# Shaping an antibody Fv against formate dehydrogenase

The target is formate dehydrogenase from an Actinomycetes bacterium, possibly a single domain of it.

Target sequence: MDISILTRMAGDIEKNIPVHEETYLRISEHLVKFWTPKMRSDFYQHVTSNRNDFSETLNKVVDELHAKANA

Starting Fv, with VH and VL each numbered sequentially: VH: EVTLKESGPALVKPTQTLTLTCTFSGFSLSDDYGWVGWIRQPPGKALEWLANIDFDDDKYYNPSLKNRLTISKDTSKNQVVLTMTNMDPVDTATYYCARFETFAYQVWGQGTMVTVSS VL: DIQMTQSPSSLSASVGDRVTITCLASEDVFYLLAWYQQKPGKAPKLLIYAADQLESGVPSRFSGSGSGTDYTLTISSLQPEDFATYYCQQSNDLLSTFGGGTKVEIK

Co-folded model of the target and the binder:
């Protein structure tokens, strides 16, 4: 799936969930259920290559996904 | 090519338990991705979701029916089984199984008609 | 659980008309909204996934839009083969709730 679509989907989730200290956990659980391993990996690579273009929440989301995949 | 096919009885009597089997090919529920769901449709009426089971063996049920439904999978046989207890004539419907991936039910079985009558 | 209110329940239209069908969710479903077409005696067919993504092989006259709780299926120029019943479906709470359906009939 195109990375621009994945980025928009992640933004849509974040935009519509109240910001809390643990919002990134809720978003990461959503991505585990609905996104393929490839989608999650592609998003991780894109965000970590462009961290300043993404919110603190989305940066935490991809780091959480990566930690779970390597645990 | 992904395919799914429903099997089970065409006729059950009221109070009996319905067991439906979804046999599929072209994917596996042992991967880290997606699920199979059951959806029914009474004649001339809307689609009603019943249950789904994912690759993690997590199970989700329609809240109005959850005490009557049990879903399970056998990944070695590529099968998902739905059991629905205490059948009633209002449960007469076509029952579908479908593969949920890429944010939707992408592929559906042909459906099986189940009639509940005395 | 999330309820889906689909409207209208039926409509009549002519070939060439622009048709709009809406779904209102009781809670945010984000992008987890799909649209299906169903013809009598057939299984549903996926048209739109992720709110606005066209399924492979579906004609470009079909489009999806919306976000949050409000979603729309549009057929830009209705064709004879488009007379069918249409369903929306959300999966954000993992419960796969379907809308009540919209029957599109020839005028």
């Amino acid at each position: 799936m195109d990375i621009s679509i994945l980025t928009r989907m992640a933004g849509d989730i974040e935009k519509n969930i109240p910001v809390h200290e643990e919002t990134y956990l809720r978003i990461s659980e959503h991505l585990v259920k609905f996104w393929t391993p490839k989608m999650r990996s592609d998003f991780y690579q894109h965000v970590t290559s462009n961290r300043n273009d993404f919110s603190e929440t989305l940066n935490k989301v991809v780091d959480e996904l990566h930690a779970k995949a390597n645990a | 090519e992904v395919t799914l096919k429903e099997s089970g009885p065409a006729l059950v009597k009221p109070t009996q338990t319905l067991t439906l089997t979804c046999t599929f090919s072209g994917f596996s529920l042992s991967d880290d991705y997606g699920w199979v769901g059951w959806i029914r449709q009474p004649p001339g009426k809307a689609l009603e979701w019943l249950a789904n089971i994912d690759f993690d063996d997590d199970k989700y049920y329609n809240p109005s029916l959850k005490n009557r439904l049990t879903i399970s999978k056998d990944t070695s046989k590529n099968q998902v089984v739905l059991t629905m207890t205490n059948m009633d004539p209002v449960d007469t419907a076509t029952y579908y199984c479908a593969r949920f991936e890429t944010f939707a039910y992408q592929v559906w079985g042909q459906g099986t008609m189940v009639t509940v009558s005395s | 659980d999330i309820q889906m209110t689909q409207s209208p329940s039926s409509l009549s239209a002519s070939v060439g008309d622009r048709v709009t069908i809406t779904c209102l969710a009781s809670e945010d479903v984000f992008y987890l909204l799909a649209w299906y077409q169903q013809k009598p005696g057939k299984a549903p067919k996926l048209l739109i996934y992720a709110a606005d993504q066209l399924e492979s092989g579906v004609p470009s006259r079909f489009s999806g839009s919306g976000s949050g709780t409000d979603y729309t299926l549009t057929i830009s120029s209705l064709q004879p083969e488009d007379f069918a019943t249409y369903y929306c479906q959300q999966s954000n709470d993992l419960l796969s709730t379907f809308g009540g359906g919209t029957k599109v009939e020839i005028k």

Every effect described here comes from scoring the interface of a predicted structure, so structures and outcomes alike are computed, not measured.

## The first loops of VH and VL

Round 1. What happens on changing VH tryptophan 35 to valine, VL phenylalanine 30 to methionine and VL leucine 32 to isoleucine?

Prediction: The variant ranks far lower, and the starting design remains the parent, the best so far. In the parent, VH Trp35 and VL Leu32 meet target Phe34, while VL Phe30 covers target Ile13, Asn16 and Ile17. The variant cannot be placed reliably, and no single change can be blamed.

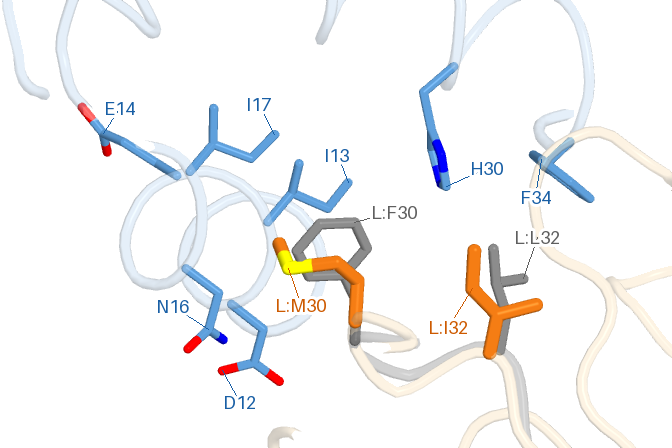
VL Met30 and Ile32 overlaid on the parent's pose near target Ile13 and Phe34, with old side chains gray, new ones orange and target residues blue. Throughout, dashed lines are the polar contacts of just the one model drawn; a bond that most other predictions lack is treated as absent in the text.

Round 2. What about VH tyrosine 33 to histidine, in CDR-H1?

Prediction: This ranks higher and becomes the parent. Tyrosine rests against target Trp35 and Thr36. Histidine keeps both, adds target Phe34 and Pro37, and hydrogen-bonds to the target backbone at Val32, Lys33 and Trp35. A compact polar ring probably suits the exposed backbone at this helix end.

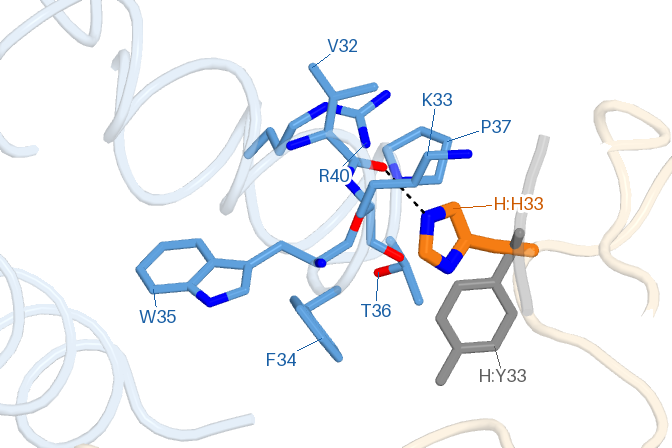
VH tyrosine 33 to histidine, beside target Val32 through Pro37.

## CDR-H3 and the VL loops

Round 3. How does the design respond to VH phenylalanine 103 to methionine, VL leucine 32 to proline and VL aspartate 93 to asparagine?

Prediction: The set is neutral, so the parent stays. In CDR-H3, Phe103 touches target Met1, Met9, Phe34, Trp35 and Met39; methionine retains only Met9 and Phe34. VL Pro32 keeps leucine's partners, and VL position 93 still makes no lasting contact. A new hydrogen bond from VL Tyr31 to target Asp12 may help offset the losses.

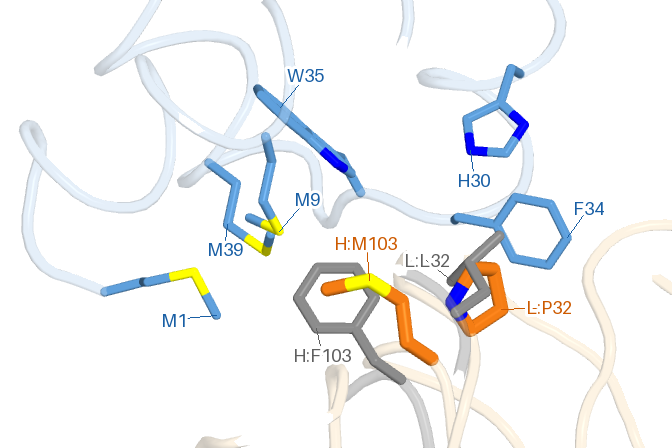
VH phenylalanine 103 to methionine and VL leucine 32 to proline, near target Met9, His30 and Phe34.

Round 4. And VH phenylalanine 103 to tryptophan?

Prediction: It is strongly deleterious and is dropped. No dependable pose emerges. The larger ring may fit poorly among the target's methionines and aromatics, at least in this parent.

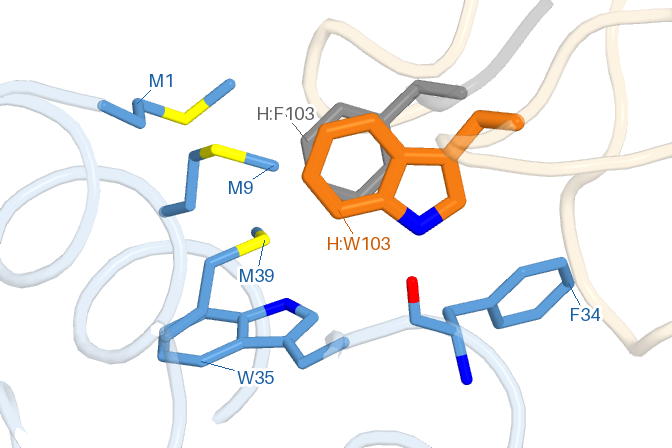
VH phenylalanine 103 to tryptophan, among target Met9, Phe34, Trp35 and Met39.

Round 5. What follows from VL leucine 32 to isoleucine, glutamine 53 to tryptophan and serine 91 to leucine?

Prediction: The trio ranks far lower and is discarded. In the parent, these positions respectively touch target His30 and Phe34, lean on Ile5, and graze Phe34. Added bulk could crowd the interface, but without a trustworthy pose the cause stays open.

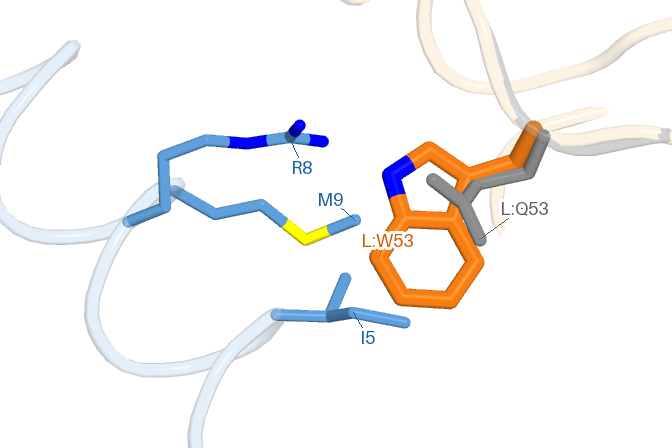
VL glutamine 53 to tryptophan, overlaid on the parent's pose near target Ile5, Arg8 and Met9.

Round 6. How do VL aspartate 28 to glutamine and aspartate 52 to tryptophan fare?

Prediction: Together they are beneficial, and both carry forward. VL Gln28 still touches target Asn16. In CDR-L2, Trp52 trades a salt bridge with target Arg8 for packing along Arg8, Met9 and Asp12, a helix face that plausibly suits a broad ring. Hydrogen bonds also appear from VL Tyr31 and Ser67 to target Asp12, and from Ser67 to target Asn16.

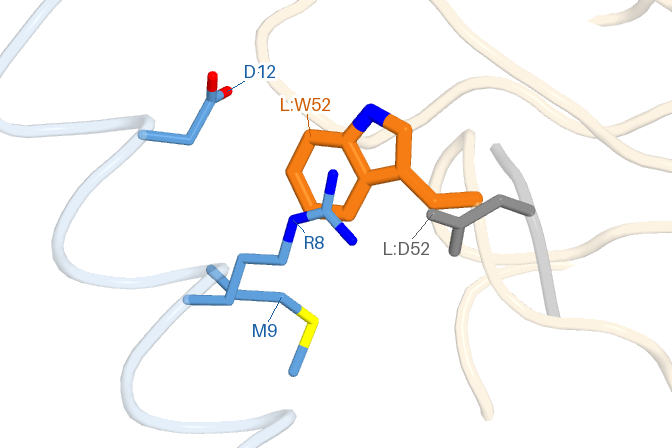
VL aspartate 52 to tryptophan, against target Arg8, Met9 and Asp12.

Round 7. What of VL tyrosine 31 to tryptophan with glutamine 53 to glutamate?

Prediction: The pair falls far below the parent, which stays. VL Tyr31 hydrogen-bonds to target His30 and Trp35; tryptophan loses these bonds, though it gains one to the backbone of target Met9. VL Glu53 still touches target Ile5. The missing hydroxyl is a likely cause, but the added charge may contribute.

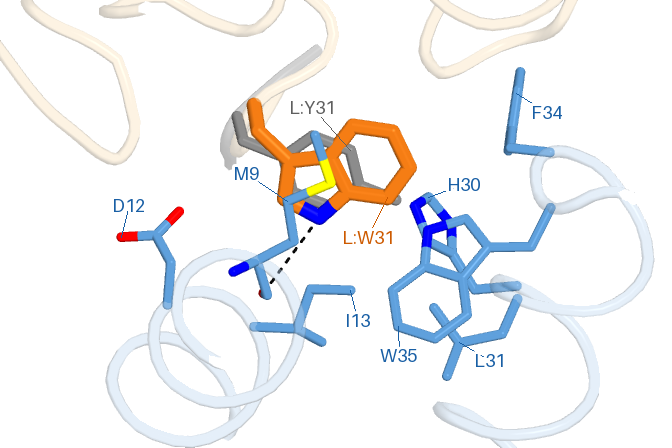
VL tyrosine 31 to tryptophan, near target Met9, His30 and Trp35.

## Around the target's amino terminus

Round 8. What does VH threonine 102 to tyrosine do in CDR-H3?

Prediction: The effect is strongly deleterious, so threonine stays. It only brushes target Met1 and Met39, and with tyrosine the complex cannot be modelled confidently. Light contact need not mean there is room for a ring.

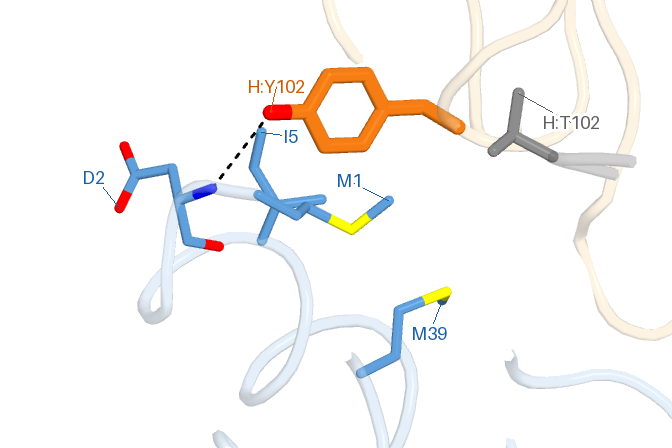
VH threonine 102 to tyrosine, near target Met1 and Met39.

Round 9. How about VL tyrosine 49 to tryptophan, in the framework?

Prediction: The variant ranks about level, leaving the parent in place. Tyrosine grazes target Met1, whereas tryptophan settles against Met1 and Ile5. The extra contact brings no clear gain here.

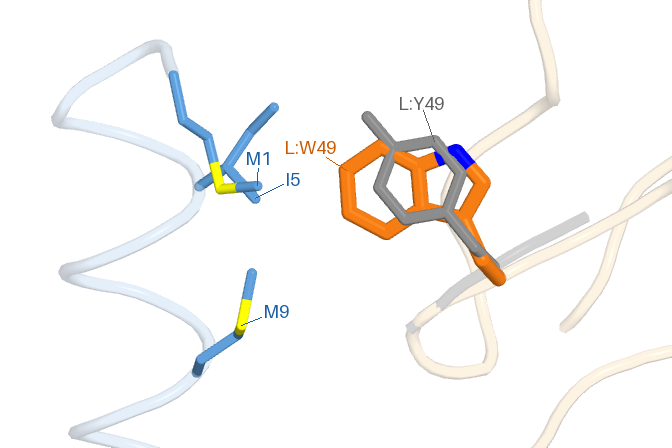
VL tyrosine 49 to tryptophan, beside target Met1 and Ile5.

## The hydrophobic patch and its neighbours

Round 10. What comes of VH tryptophan 35 to serine, in CDR-H1?

Prediction: It ranks far lower and is set aside. Tryptophan lies against target Phe34, and the serine variant has no reliable pose. Together with the valine of round 1, this suggests the large ring matters, either covering Phe34 or supporting the antibody's loops.

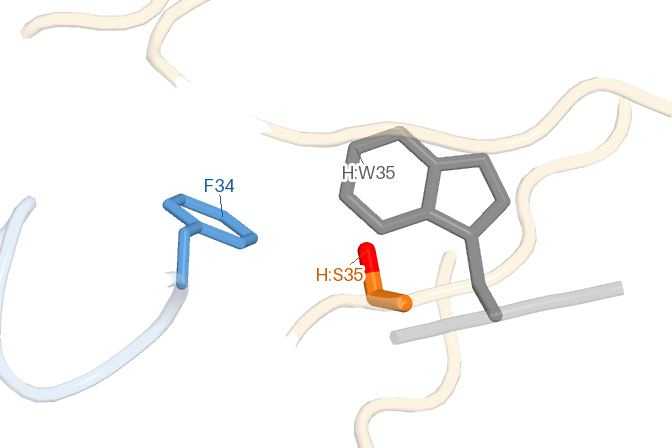
VH tryptophan 35 to serine, next to target Phe34.

Round 11. Where do VH tyrosine 60 to glutamate, VL tyrosine 31 to leucine and VL asparagine 92 to phenylalanine lead?

Prediction: The combination is strongly deleterious and is not kept. VH Glu60 gains a salt bridge to target Lys33, and VL Phe92 reaches target Arg26, Ile27 and His30. However, VL Leu31 lacks tyrosine's hydrogen bonds, the pose shifts, and VH Phe103 leaves target Met1, Met9 and Phe34. New contacts at the edge apparently cannot replace the central ones.

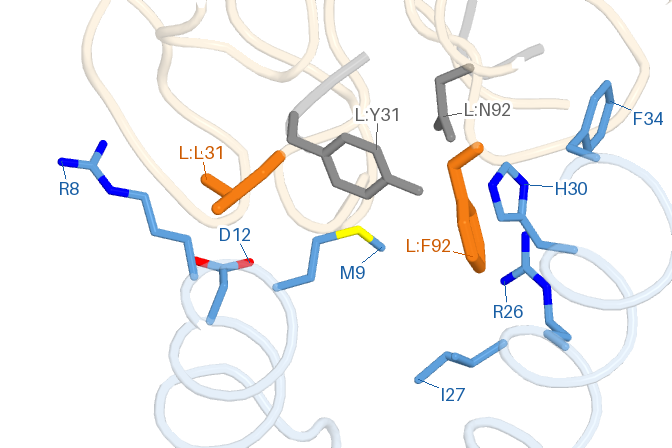
VL tyrosine 31 to leucine and asparagine 92 to phenylalanine, with target Asp12, Arg26 and His30.

Round 12. How does VL tryptophan 52 to tyrosine compare?

Prediction: Tyrosine ranks lower, so tryptophan remains. The smaller ring touches target Arg8 and hydrogen-bonds to Asp12, but misses Met9. The bonds that VL Tyr31 and Ser67 gained in round 6 also vanish. Broad coverage seems to count for more than the hydroxyl.

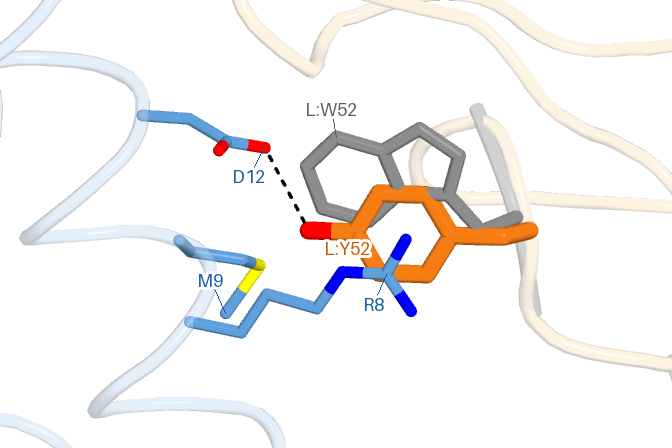
VL tryptophan 52 to tyrosine, by target Arg8, Met9 and Asp12.

Round 13. What results from VH phenylalanine 103 to histidine?

Prediction: This is strongly deleterious, and the parent stands. The variant has no convincing placement. A polar ring is probably a poor match for the hydrophobic target residues that surround phenylalanine.

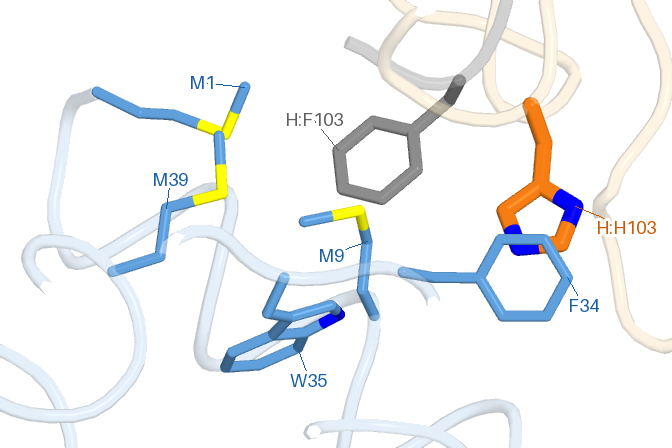
VH phenylalanine 103 to histidine, overlaid on the parent's pose among target Met9, Phe34 and Trp35.

Round 14. What if VH phenylalanine 103 to tryptophan comes with VL tyrosine 49 to tryptophan and VL alanine 51 to valine?

Prediction: The set ranks higher and becomes the parent. VH Trp103 keeps phenylalanine's partners and adds a hydrogen bond to the backbone of target Phe34. VL Trp49 meets target Met1 and Ile5, while VL Val51, like alanine, has no persistent target contact. Alone, Trp103 is strongly deleterious and Trp49 neutral, so the changes appear to cooperate. The contacts do not show how.

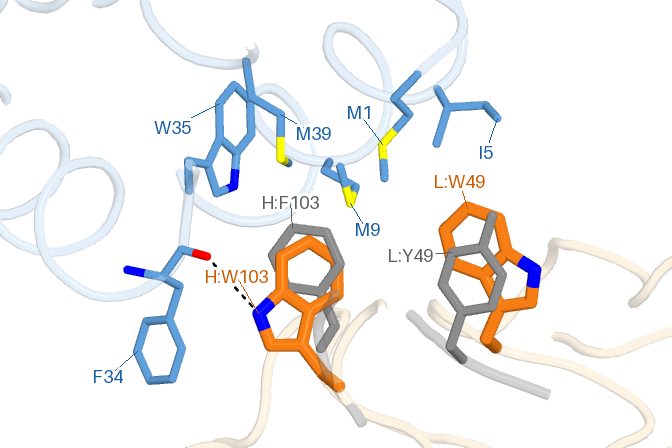
VH phenylalanine 103 and VL tyrosine 49, each changed to tryptophan, near target Met1, Ile5 and Phe34.

Round 15. What is the effect of VH tryptophan 103 to tyrosine with VL asparagine 92 to leucine?

Prediction: The design ranks far lower, and neither change is kept. VH Tyr103 hydrogen-bonds to target His30 and Trp35 but gives up Met1, Met39 and the Phe34 backbone bond. VL Leu92 loses asparagine's faint contacts. Poorer coverage of the patch may contribute, though methionine covers less in round 3 without a net penalty.

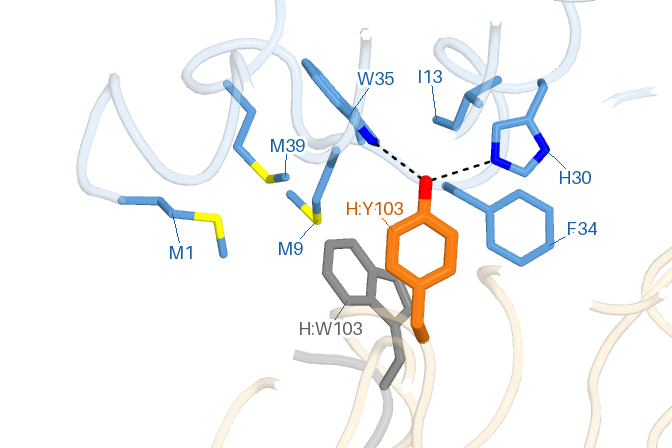
VH tryptophan 103 to tyrosine, with target Met9, His30, Phe34 and Trp35.

## VL along the target helix

Round 16. What happens with VL tryptophan 52 to aspartate, the starting residue?

Prediction: The reversal is deleterious, so tryptophan stays. The salt bridge to target Arg8 returns, but packing against Met9 and Asp12 goes, and VL Trp49 loses target Ile5. This isolates position 52 and supports a role for tryptophan in the gain of round 6.

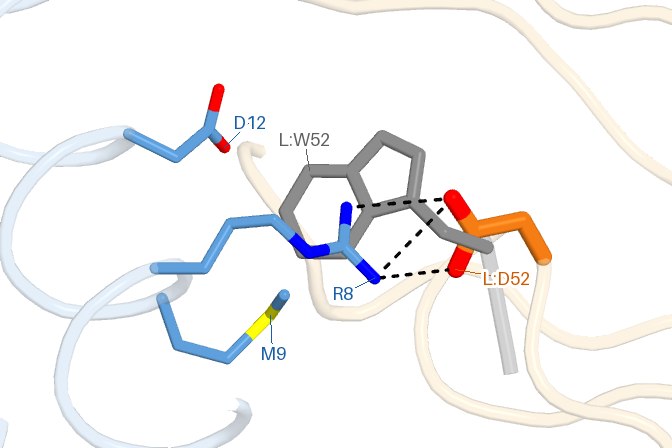
VL tryptophan 52 to aspartate, facing target Arg8, Met9 and Asp12.

Round 17. How do VL phenylalanine 30 to tyrosine, tyrosine 31 to valine and glutamine 53 to histidine turn out?

Prediction: They rank far lower and are dropped. In the parent, VL Phe30 covers target Ile13 and Asn16, and VL Gln53 touches target Ile5. Valine cannot supply the side-chain hydrogen bonds of VL Tyr31, a plausible cause, but the pose is too uncertain to tell.

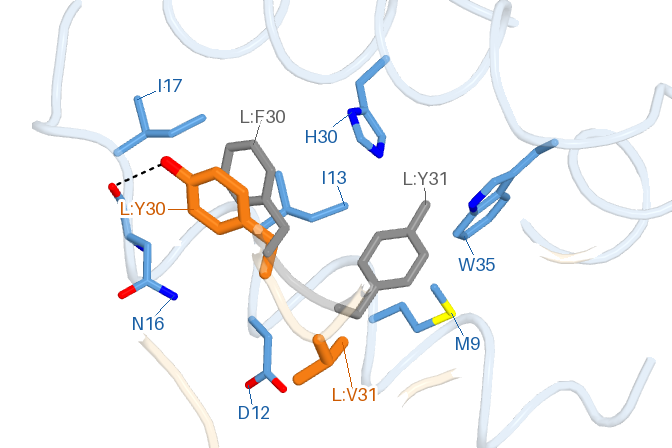
VL tyrosine 31 to valine and phenylalanine 30 to tyrosine, overlaid on the parent's pose near target Ile13, Asn16 and His30.

## The whole interface

The best design comes from round 14. It carries VH His33 and Trp103 with VL Gln28, Trp49, Val51 and Trp52, ranks far above the start, and has a confidently predicted interface.

Its sequence: VH: EVTLKESGPALVKPTQTLTLTCTFSGFSLSDDHGWVGWIRQPPGKALEWLANIDFDDDKYYNPSLKNRLTISKDTSKNQVVLTMTNMDPVDTATYYCARFETWAYQVWGQGTMVTVSS VL: DIQMTQSPSSLSASVGDRVTITCLASEQVFYLLAWYQQKPGKAPKLLIWAVWQLESGVPSRFSGSGSGTDYTLTISSLQPEDFATYYCQQSNDLLSTFGGGTKVEIK

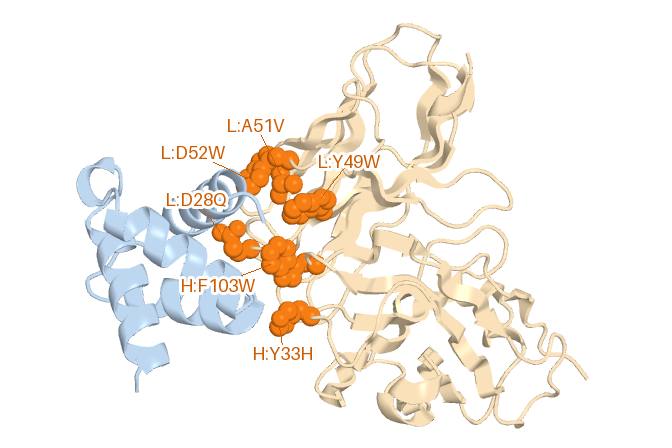
The final complex, with the target pale blue, the binder pale orange and side chains that differ from the start as orange spheres.

What does this target want from a binder? The predictions favor a large, mostly hydrophobic side chain at VH 103, against target Met1, Met9, Phe34, Trp35 and Met39. Phenylalanine serves, and tryptophan succeeds here only alongside VL Trp49 and Val51. They also favor a broad ring at VL 52, where tryptophan outranks tyrosine and aspartate, and a compact histidine at VH 33 near target Thr36. VL Tyr31 appears worth keeping for its bonds to target His30 and Trp35, although it is never changed alone.

The predictions argue against shrinking VH Trp35, putting tyrosine at VH 102 or histidine at VH 103, and trading central packing for contacts at the rim.